# A nanobody interface with methylmalonyl-CoA epimerase

A lysine projected from a helix of the target, methylmalonyl-CoA epimerase, offering a binder both a positive charge and a long hydrocarbon stem. The rest of the site combined other basic residues with acidic loops and a hydrophobic patch. All structures and binding outcomes described here were predicted by a model, and none was measured experimentally.

Target sequence: MHFDHIGIATPDAAGLAALFEELFDAPVAHEETFDGMTVVFLELEDGYFELLEPHEEGAISKFLDKRGGGIHHVALETDDIEGALQTARDAGVGLIDEEPRPGAWGHDVAFLHPKSTGGVLVEFVSH

Starting nanobody: EVQLVESGGGLVQAGGSLRLSCVASGIDGGLAWAAWYRQPPGNERDWVATIVDSTTTYADSVKGRFTVSRDNAKNTLYLQMNSLEPEDTATYYCWDLFEDIWGQGTLVTVSS

Here is the predicted structure of the unmutated complex.
Amino acid sequence: MHFDHIGIATPDAAGLAALFEELFDAPVAHEETFDGMTVVFLELEDGYFELLEPHEEGAISKFLDKRGGGIHHVALETDDIEGALQTARDAGVGLIDEEPRPGAWGHDVAFLHPKSTGGVLVEFVSH
Amino acid sequence: EVQLVESGGGLVQAGGSLRLSCVASGIDGGLAWAAWYRQPPGNERDWVATIVDSTTTYADSVKGRFTVSRDNAKNTLYLQMNSLEPEDTATYYCWDLFEDIWGQGTLVTVSS
């Protein structure tokens, strides 16, 4: 299981992407509209920053309203999401997603509930 | 401050339909991440359906029969239950995954 990305909630994905490219040499690897959001992946040497700009009410807009811009989640890559979910379930970890679902960039995703993971929203991702 | 109230449960004949509602109060921006669970008499709570933003997923036992939806203008989550079976008899709970708050439940009894 490997680090994949940090998801960042922002009111301005384009502006933040330009700043991060300038500061960190993190160019845009992928951009799409997904689930009422602009989603921008910035490429780092060993993973991505995923910038999330909401255009509709949802979890990211609620995060922005409550906390402002910042880190929303940490994602770990696995080639076996269903196995990773079963391991979490067997350990008594709360699940947001009981099954994998489609995410951005054609990936499958599933979230753990932060109440069981120290307040950190953890995502499993499969490419 | 945040409270969820389920309603719409009751007694229904096998093959019938029922629509459950879960109304959230004290919440801004609606129910972004939410789920339905059910607890059959004498058993543990089982997952029924999840809606995360615009994506819905369902337990195998209810696929094709149950539909989850929401109306954020009314802060309400719905569960449309069709082709009900006696095995669907349970107390149904809604869960606001974002706020980590559960409702108190509504009883559904499906008679044969």
């Amino acid at each position: 299981m490997h680090f994949d990305h940090i998801g960042i909630a922002t009111p301005d994905a384009a502006g933040l992407a330009a700043l991060f490219e300038e500061l960190f040499d993190a160019p845009v690897a992928h951009e799409e509209t997904f689930d009422g959001m602009t989603v921008v992946f910035l490429e780092l040497e060993d993973g991505y920053f995923e910038l999330l700009e909401p255009h509709e009410e949802g979890a990211i807009s609620k995060f922005l309203d409550k906390r402002g811009g910042g880190i929303h989640h940490v994602a770990l890559e696995t080639d076996d999401i269903e196995g990773a979910l079963q391991t979490a379930r067997d350990a008594g970890v709360g699940l947001i997603d009981e099954e994998p679902r489609p995410g951005a960039w054609g990936h499958d995703v599933a979230f753990l509930h932060p109440k069981s993971t120290g307040g950190v929203l953890v995502e499993f991702v499969s490419h | 401050e945040v409270q969820l109230v389920e309603s719409g449960g009751g007694l229904v004949q096998a093959g019938g339909s029922l629509r459950l509602s879960c109304v959230a109060s004290g919440i801004d921006g609606g129910l972004a991440w939410a789920a339905w669970y059910r607890q059959p008499p004498g058993n543990e709570r089982d997952w029924v359906a999840t809606i995360v933003d615009s994506t819905t997923t369902y337990a195998d036992s209810v696929k094709g029969r149950f539909t989850v939806s929401r109306d954020n203008a009314k802060n309400t989550l719905y569960l449309q239950m069709n082709s009900l079976e006696p095995e669907d008899t349970a107390t149904y709970y809604c869960w606001d995954l974002f706020e980590d708050i559960w409702g108190q439940g509504t009883l559904v009894t499906v008679s044969s």

Numbering ran sequentially along each chain, making that lysine target K62. Each round introduced substitutions into the parent, the best design up to that point, and was judged against it.

## CDR1 and CDR2 beside the helix and target D35

Round 1 combined A32W in CDR1 with T55S in CDR2 and was superior by the score, so both were kept. Binder A32 had rested against target G58 and A59, and the larger indole also reached E57. Binder S55 largely withdrew from target R101, while binder E99 gained a salt bridge to target K62. Broader packing was a plausible cause, although neither substitution was tested alone.

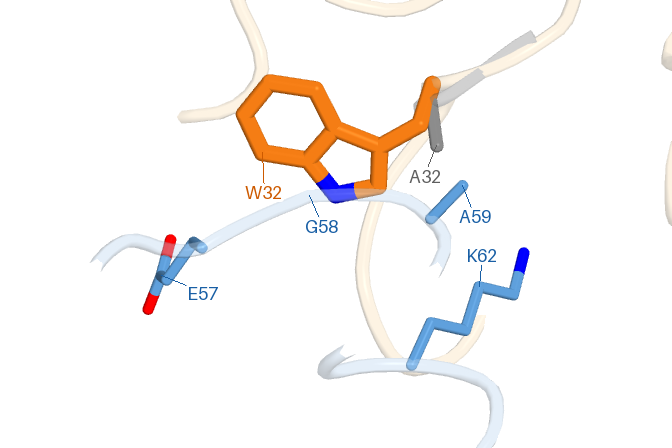
A32W is shown with target E57, G58, A59 and K62, the old side chain in gray, the new in orange and the target residues in blue. In every panel, a dashed line is a polar contact in that particular model; the text goes by what most predictions agree on, which may be fewer bonds.

In round 2, I27F in CDR1 with S54I in CDR2 proved far inferior. Binder I27 had only grazed target K62, whereas binder S54 had hydrogen-bonded to target D35. An isoleucine side chain cannot make that bond, but the variant had no reliable modelled pose, leaving the cause unresolved.

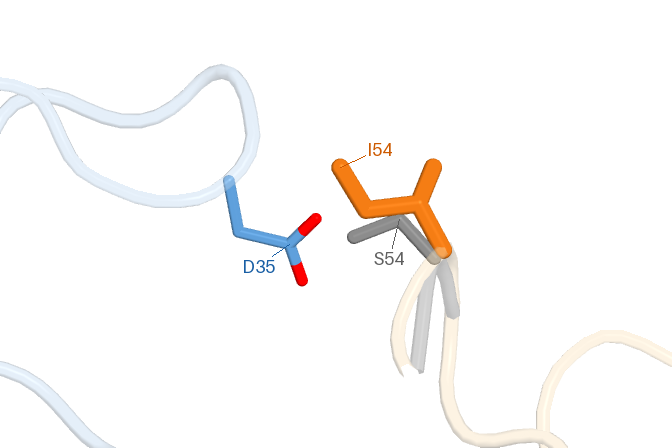
S54I is shown beside target D35.

S54D alone, in round 3, was inferior by the score. The hydrogen bond to target D35 gave way to two neighbouring carboxylates, which presumably repelled each other.

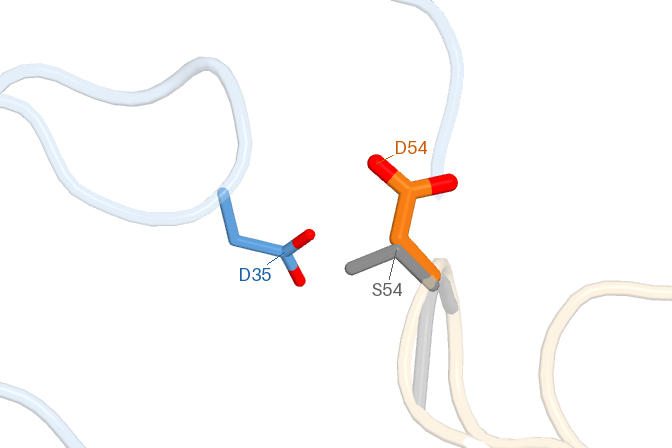
S54D is shown with target D35.

Round 4 introduced W32H and left the score essentially unchanged, so the parent kept W32. Histidine still lay against target E57 and G58 but lost A59, suggesting that this smaller ring covered enough of the surface.

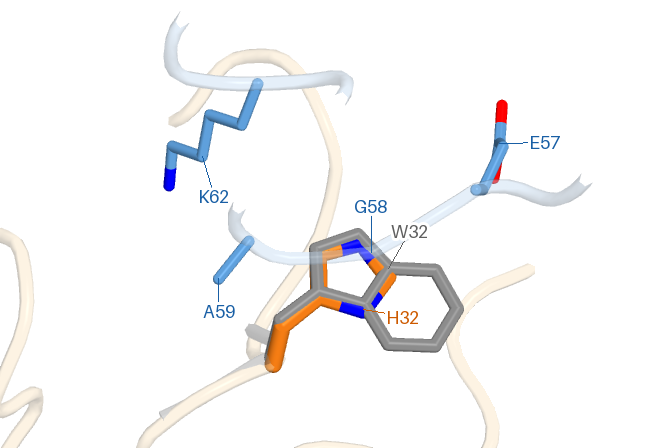
W32H appears with target E57, G58, A59 and K62.

## The contacts around target K115, R101 and D35

D100E in CDR3 made round 5 far inferior to the parent. Binder D100 had packed against target H113 and K115 and formed a salt bridge with the lysine, whereas the variant could not be placed with confidence. Since glutamate preserves the charge and adds one methylene, side-chain length probably mattered here.

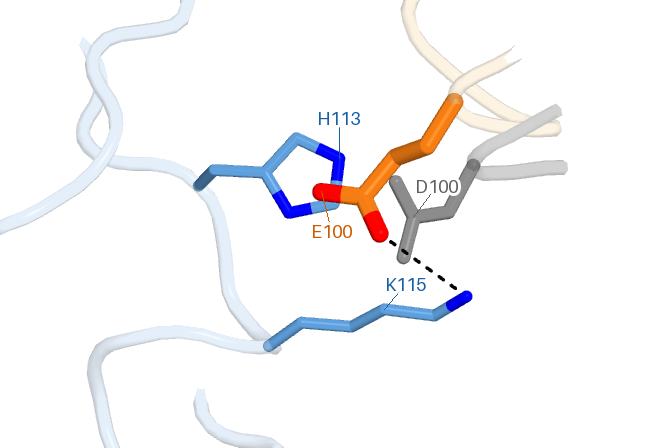
D100E is shown with target H113 and K115.

Round 6 paired G30D in CDR1 with V52H in CDR2, and the result was far inferior by the score. The backbone of binder G30 had hydrogen-bonded to target K62, and binder V52 had lain against R101 on a target strand. No dependable pose emerged. Either the loss of glycine's flexibility or a bulkier ring beside the arginine could have been responsible.

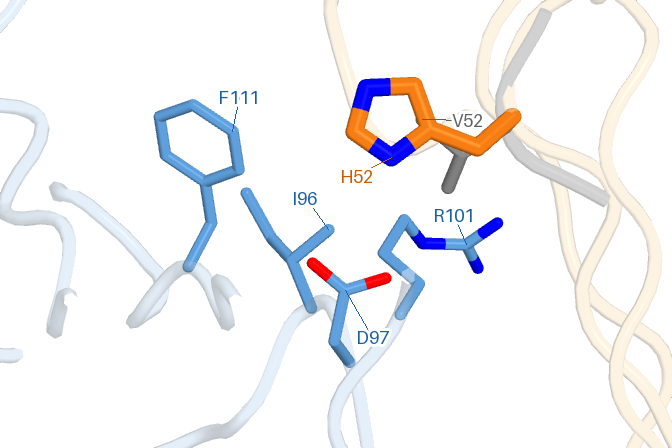
V52H appears with target I96, D97, R101 and F111.

The CDR2 substitutions S54T and T57S were inferior in round 7. Binder T54 retained the hydrogen bond to target D35 and added packing there, while binder position 57 exchanged a marginal contact with target R101 for packing against target E99. These contacts did not explain the decline.

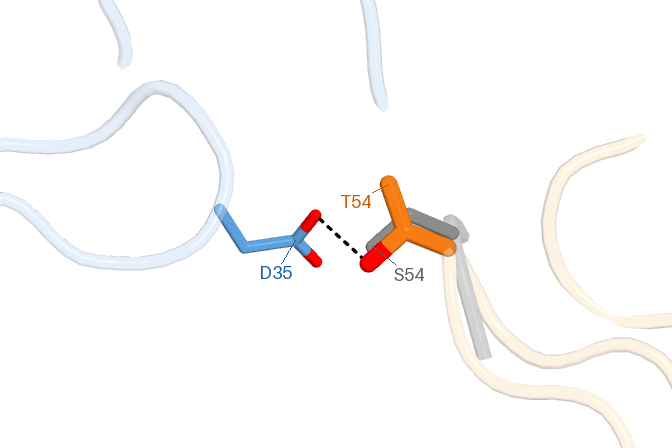
S54T is shown next to target D35.

## The helical lysines and the hydrophobic patch

Round 8 placed D28T in CDR1, giving a design that was superior by the score and became the parent. Binder D28 had scarcely reached target K62 and K66, whereas threonine hydrogen-bonded to K66. Binder W95 also gained packing against target K115. A neutral residue making a direct bond apparently served better than a charge that remained unpaired.

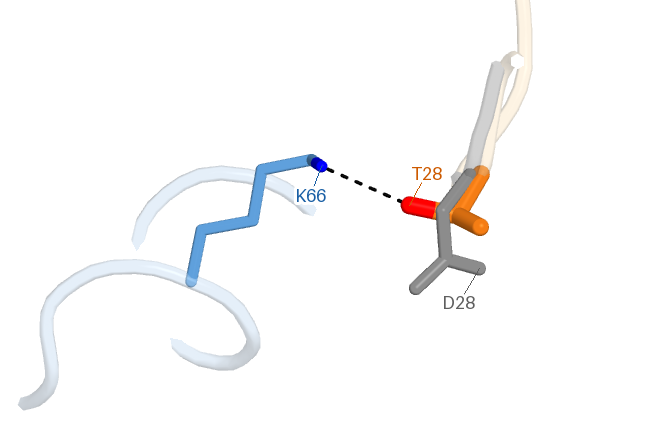
D28T is shown with target K66.

W33I, the CDR1 substitution of round 9, was inferior. Binder W33 had spanned target A59, H72, I96, F111 and L121, of which isoleucine retained only A59. Binder L97 also lost its backbone hydrogen bond to target H113, and binder E99 its salt bridge to target K62. New contacts from binder T28, W32 and W95 seemingly failed to compensate.

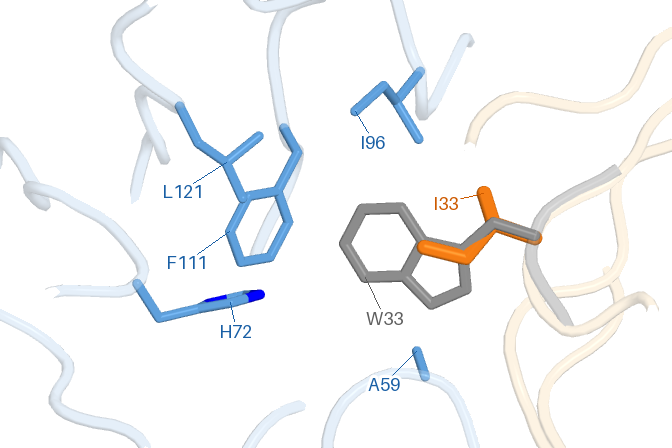
W33I appears with target A59, H72, I96, F111 and L121.

In round 10, L97Y in CDR3 was far inferior by the score. Binder L97 had packed against target I96 while its backbone bonded to target H113. Tyrosine touched target I96, H113 and P114 but lacked that bond, and contacts from binder W95 to target K115 and binder E99 to target K62 disappeared. In this parent, the larger ring may have displaced the loop.

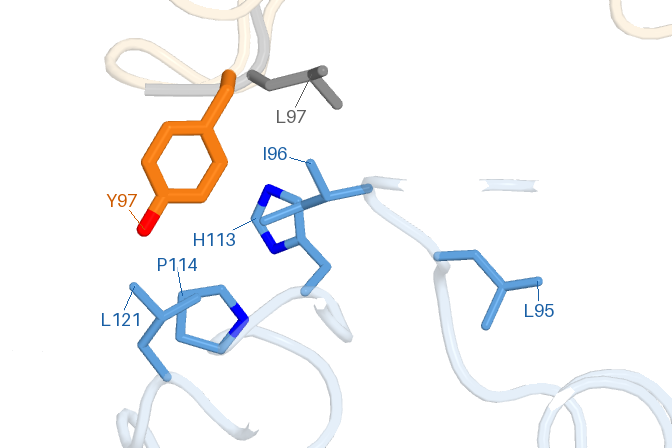
L97Y is shown among target L95, I96, H113, P114 and L121.

Round 11 combined W33I with F98D in CDR3 and was superior, so both substitutions passed into the parent. Binder I33 again touched only target A59. Binder F98 had lain against target K62 and K66, whereas aspartate formed a salt bridge with K62, and binder W32, L97 and D100 gained packing. Because W33I alone had been inferior in the same parent, the gain pointed to F98D, probably through charge pairing. Whether D98 needed I33 beside it remained untested.

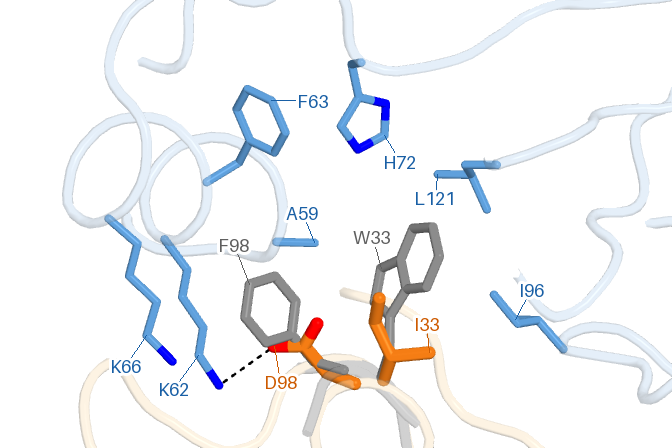
W33I and F98D appear with target residues including A59, K62, K66 and I96.

Y58F in CDR2 together with L97Y scored about level with the parent in round 12, and neither was kept. Binder position 58 remained barely in contact with target E99. Binder Y97 again traded the backbone bond for wider packing, and binder E99 lost its salt bridges to both helical lysines of the target. The contacts left the contrast with round 10 unexplained, although the smaller binder residues at 33 and 98 might have made room.

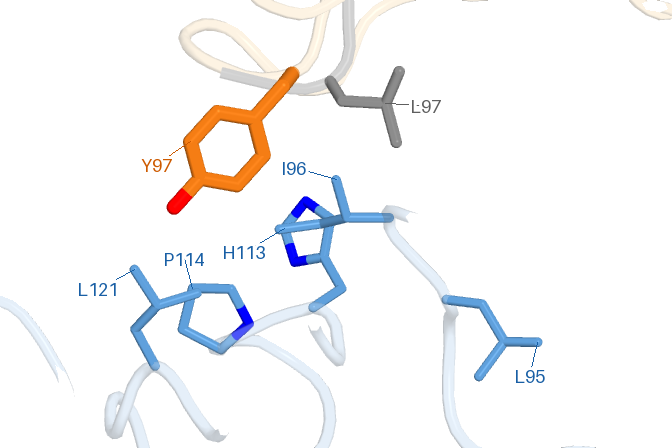
L97Y appears with target L95, I96, H113, P114 and L121.

## The target loops bearing E57, D35 and I96

Round 13, with I27T and W32L in CDR1, was inferior by the score. Binder position 27 lost its faint contact with target K62, and leucine kept target G58 and K62 but relinquished E57 and A59. A backbone bond to target K62 also moved from binder G30 to G29. Reduced coverage was a possible cause, though the two substitutions were not separated.

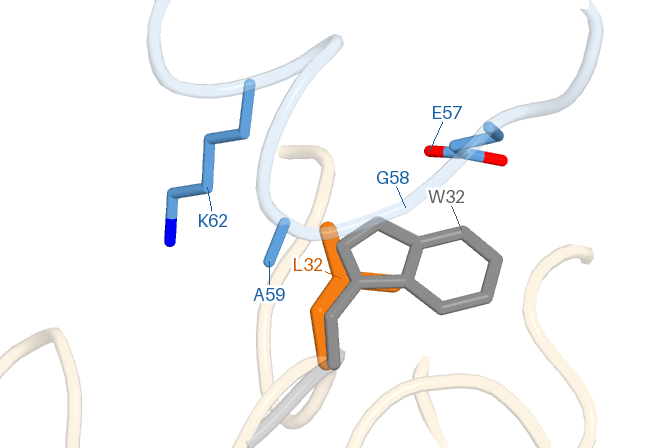
W32L is shown with target E57, G58, A59 and K62.

A far inferior design resulted from D53I and S54Y in round 14. Binder D53 had hydrogen-bonded to the backbone of target A59, despite lying near the like-charged target D35, and binder S54 had bonded to D35 itself. The variant had no trustworthy pose. Two bulky side chains may have been incompatible with this polar part of the CDR2 interface.

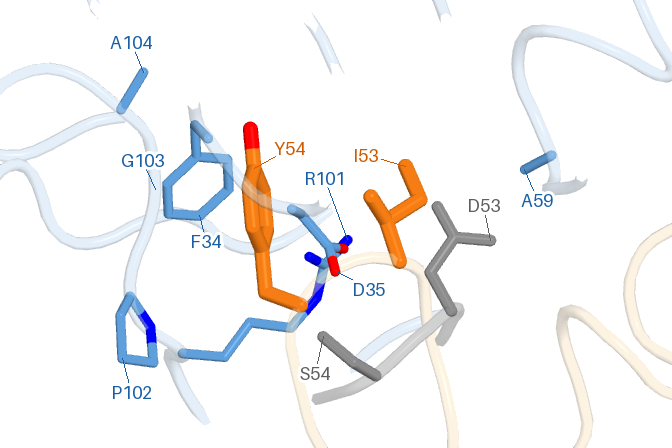
The D53I and S54Y variant is laid onto the earlier design's pose, with target residues including D35, A59 and R101.

Round 15 brought T28P and W32F into CDR1, and the pair was inferior to the parent. Binder T28 by then made a backbone hydrogen bond to target K62, which proline merely brushed. Phenylalanine preserved packing against target E57, G58 and A59 but lost K62. Both substitutions thus reduced contact with the same lysine, which may have accounted for the result.

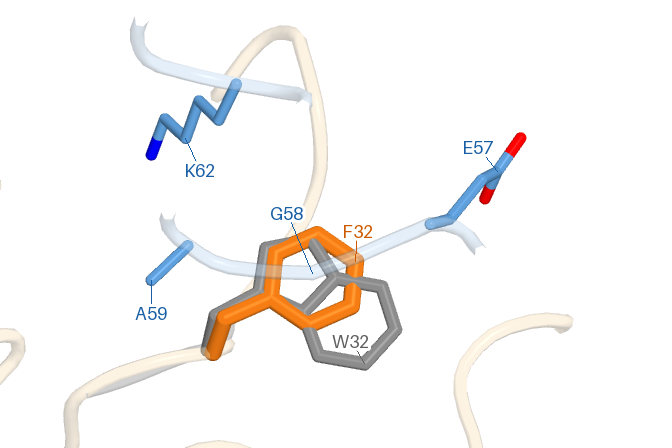
W32F appears with target E57, G58, A59 and K62.

L97K was inferior by the score in round 16. Lysine kept the packing against target I96 and the backbone bond to target H113, and added hydrogen bonds to the backbone of target L95 and I96. However, it no longer packed against H113, and the cost of drawing a charge out of water may have outweighed the new bonds.

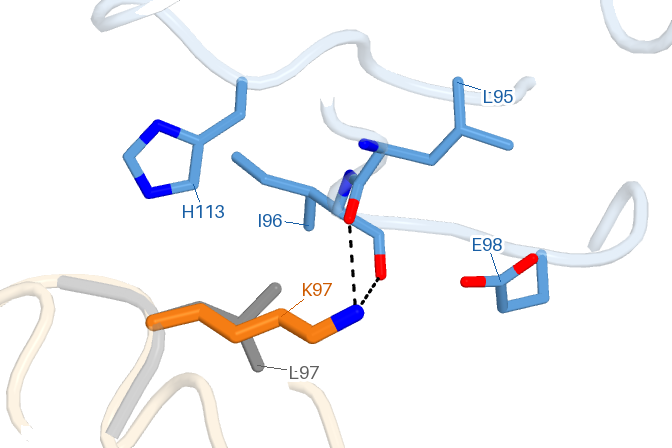
L97K is shown with target L95, I96, E98 and H113.

## The interface as a whole

The best design came from round 11 and carried D28T, A32W, W33I, T55S and F98D. It was far superior to the starting nanobody by the score, and its interface was predicted with confidence.

Final nanobody: EVQLVESGGGLVQAGGSLRLSCVASGITGGLWIAAWYRQPPGNERDWVATIVDSSTTYADSVKGRFTVSRDNAKNTLYLQMNSLEPEDTATYYCWDLDEDIWGQGTLVTVSS

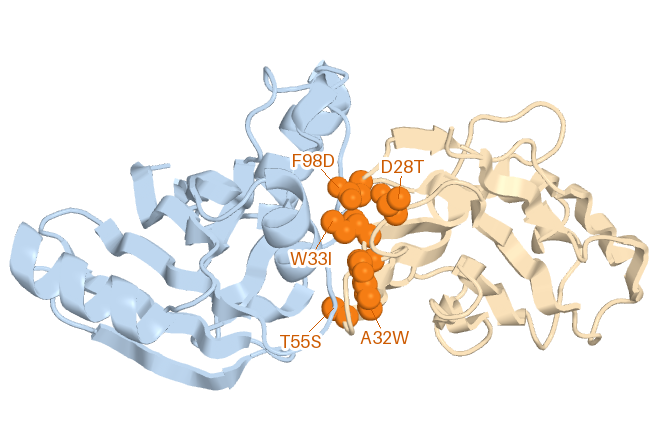
The final complex is shown with the target in pale blue, the binder in pale orange and the side chains that differ from the start as orange spheres.

The predictions favored a binder that surrounded target K62, with backbone hydrogen bonds from binder T28 and G30, packing from W32, and salt bridges from D98 and E99. Binder position 32 suited a ring, with histidine matching tryptophan in an earlier parent. Near target I96, H113 and K115, the preferred binder residues were leucine at 97 and the short carboxylate of D100. In CDR2, the predictions favored retaining the compact V52 against target R101 and the small polar D53 and S54 beside target A59 and D35. Binder framework residues Y37, W47 and K63 met target E98 and E99 but were never varied.

The predictions argued against a negative charge at binder position 54, a longer acid at 100 and lysine at 97. Bulky replacements at 52 to 54 were also disfavored, although they were tried only in pairs of substitutions. Isoleucine at 33 and tyrosine at 97 depended on context, since each was inferior alone but tolerated alongside other changes.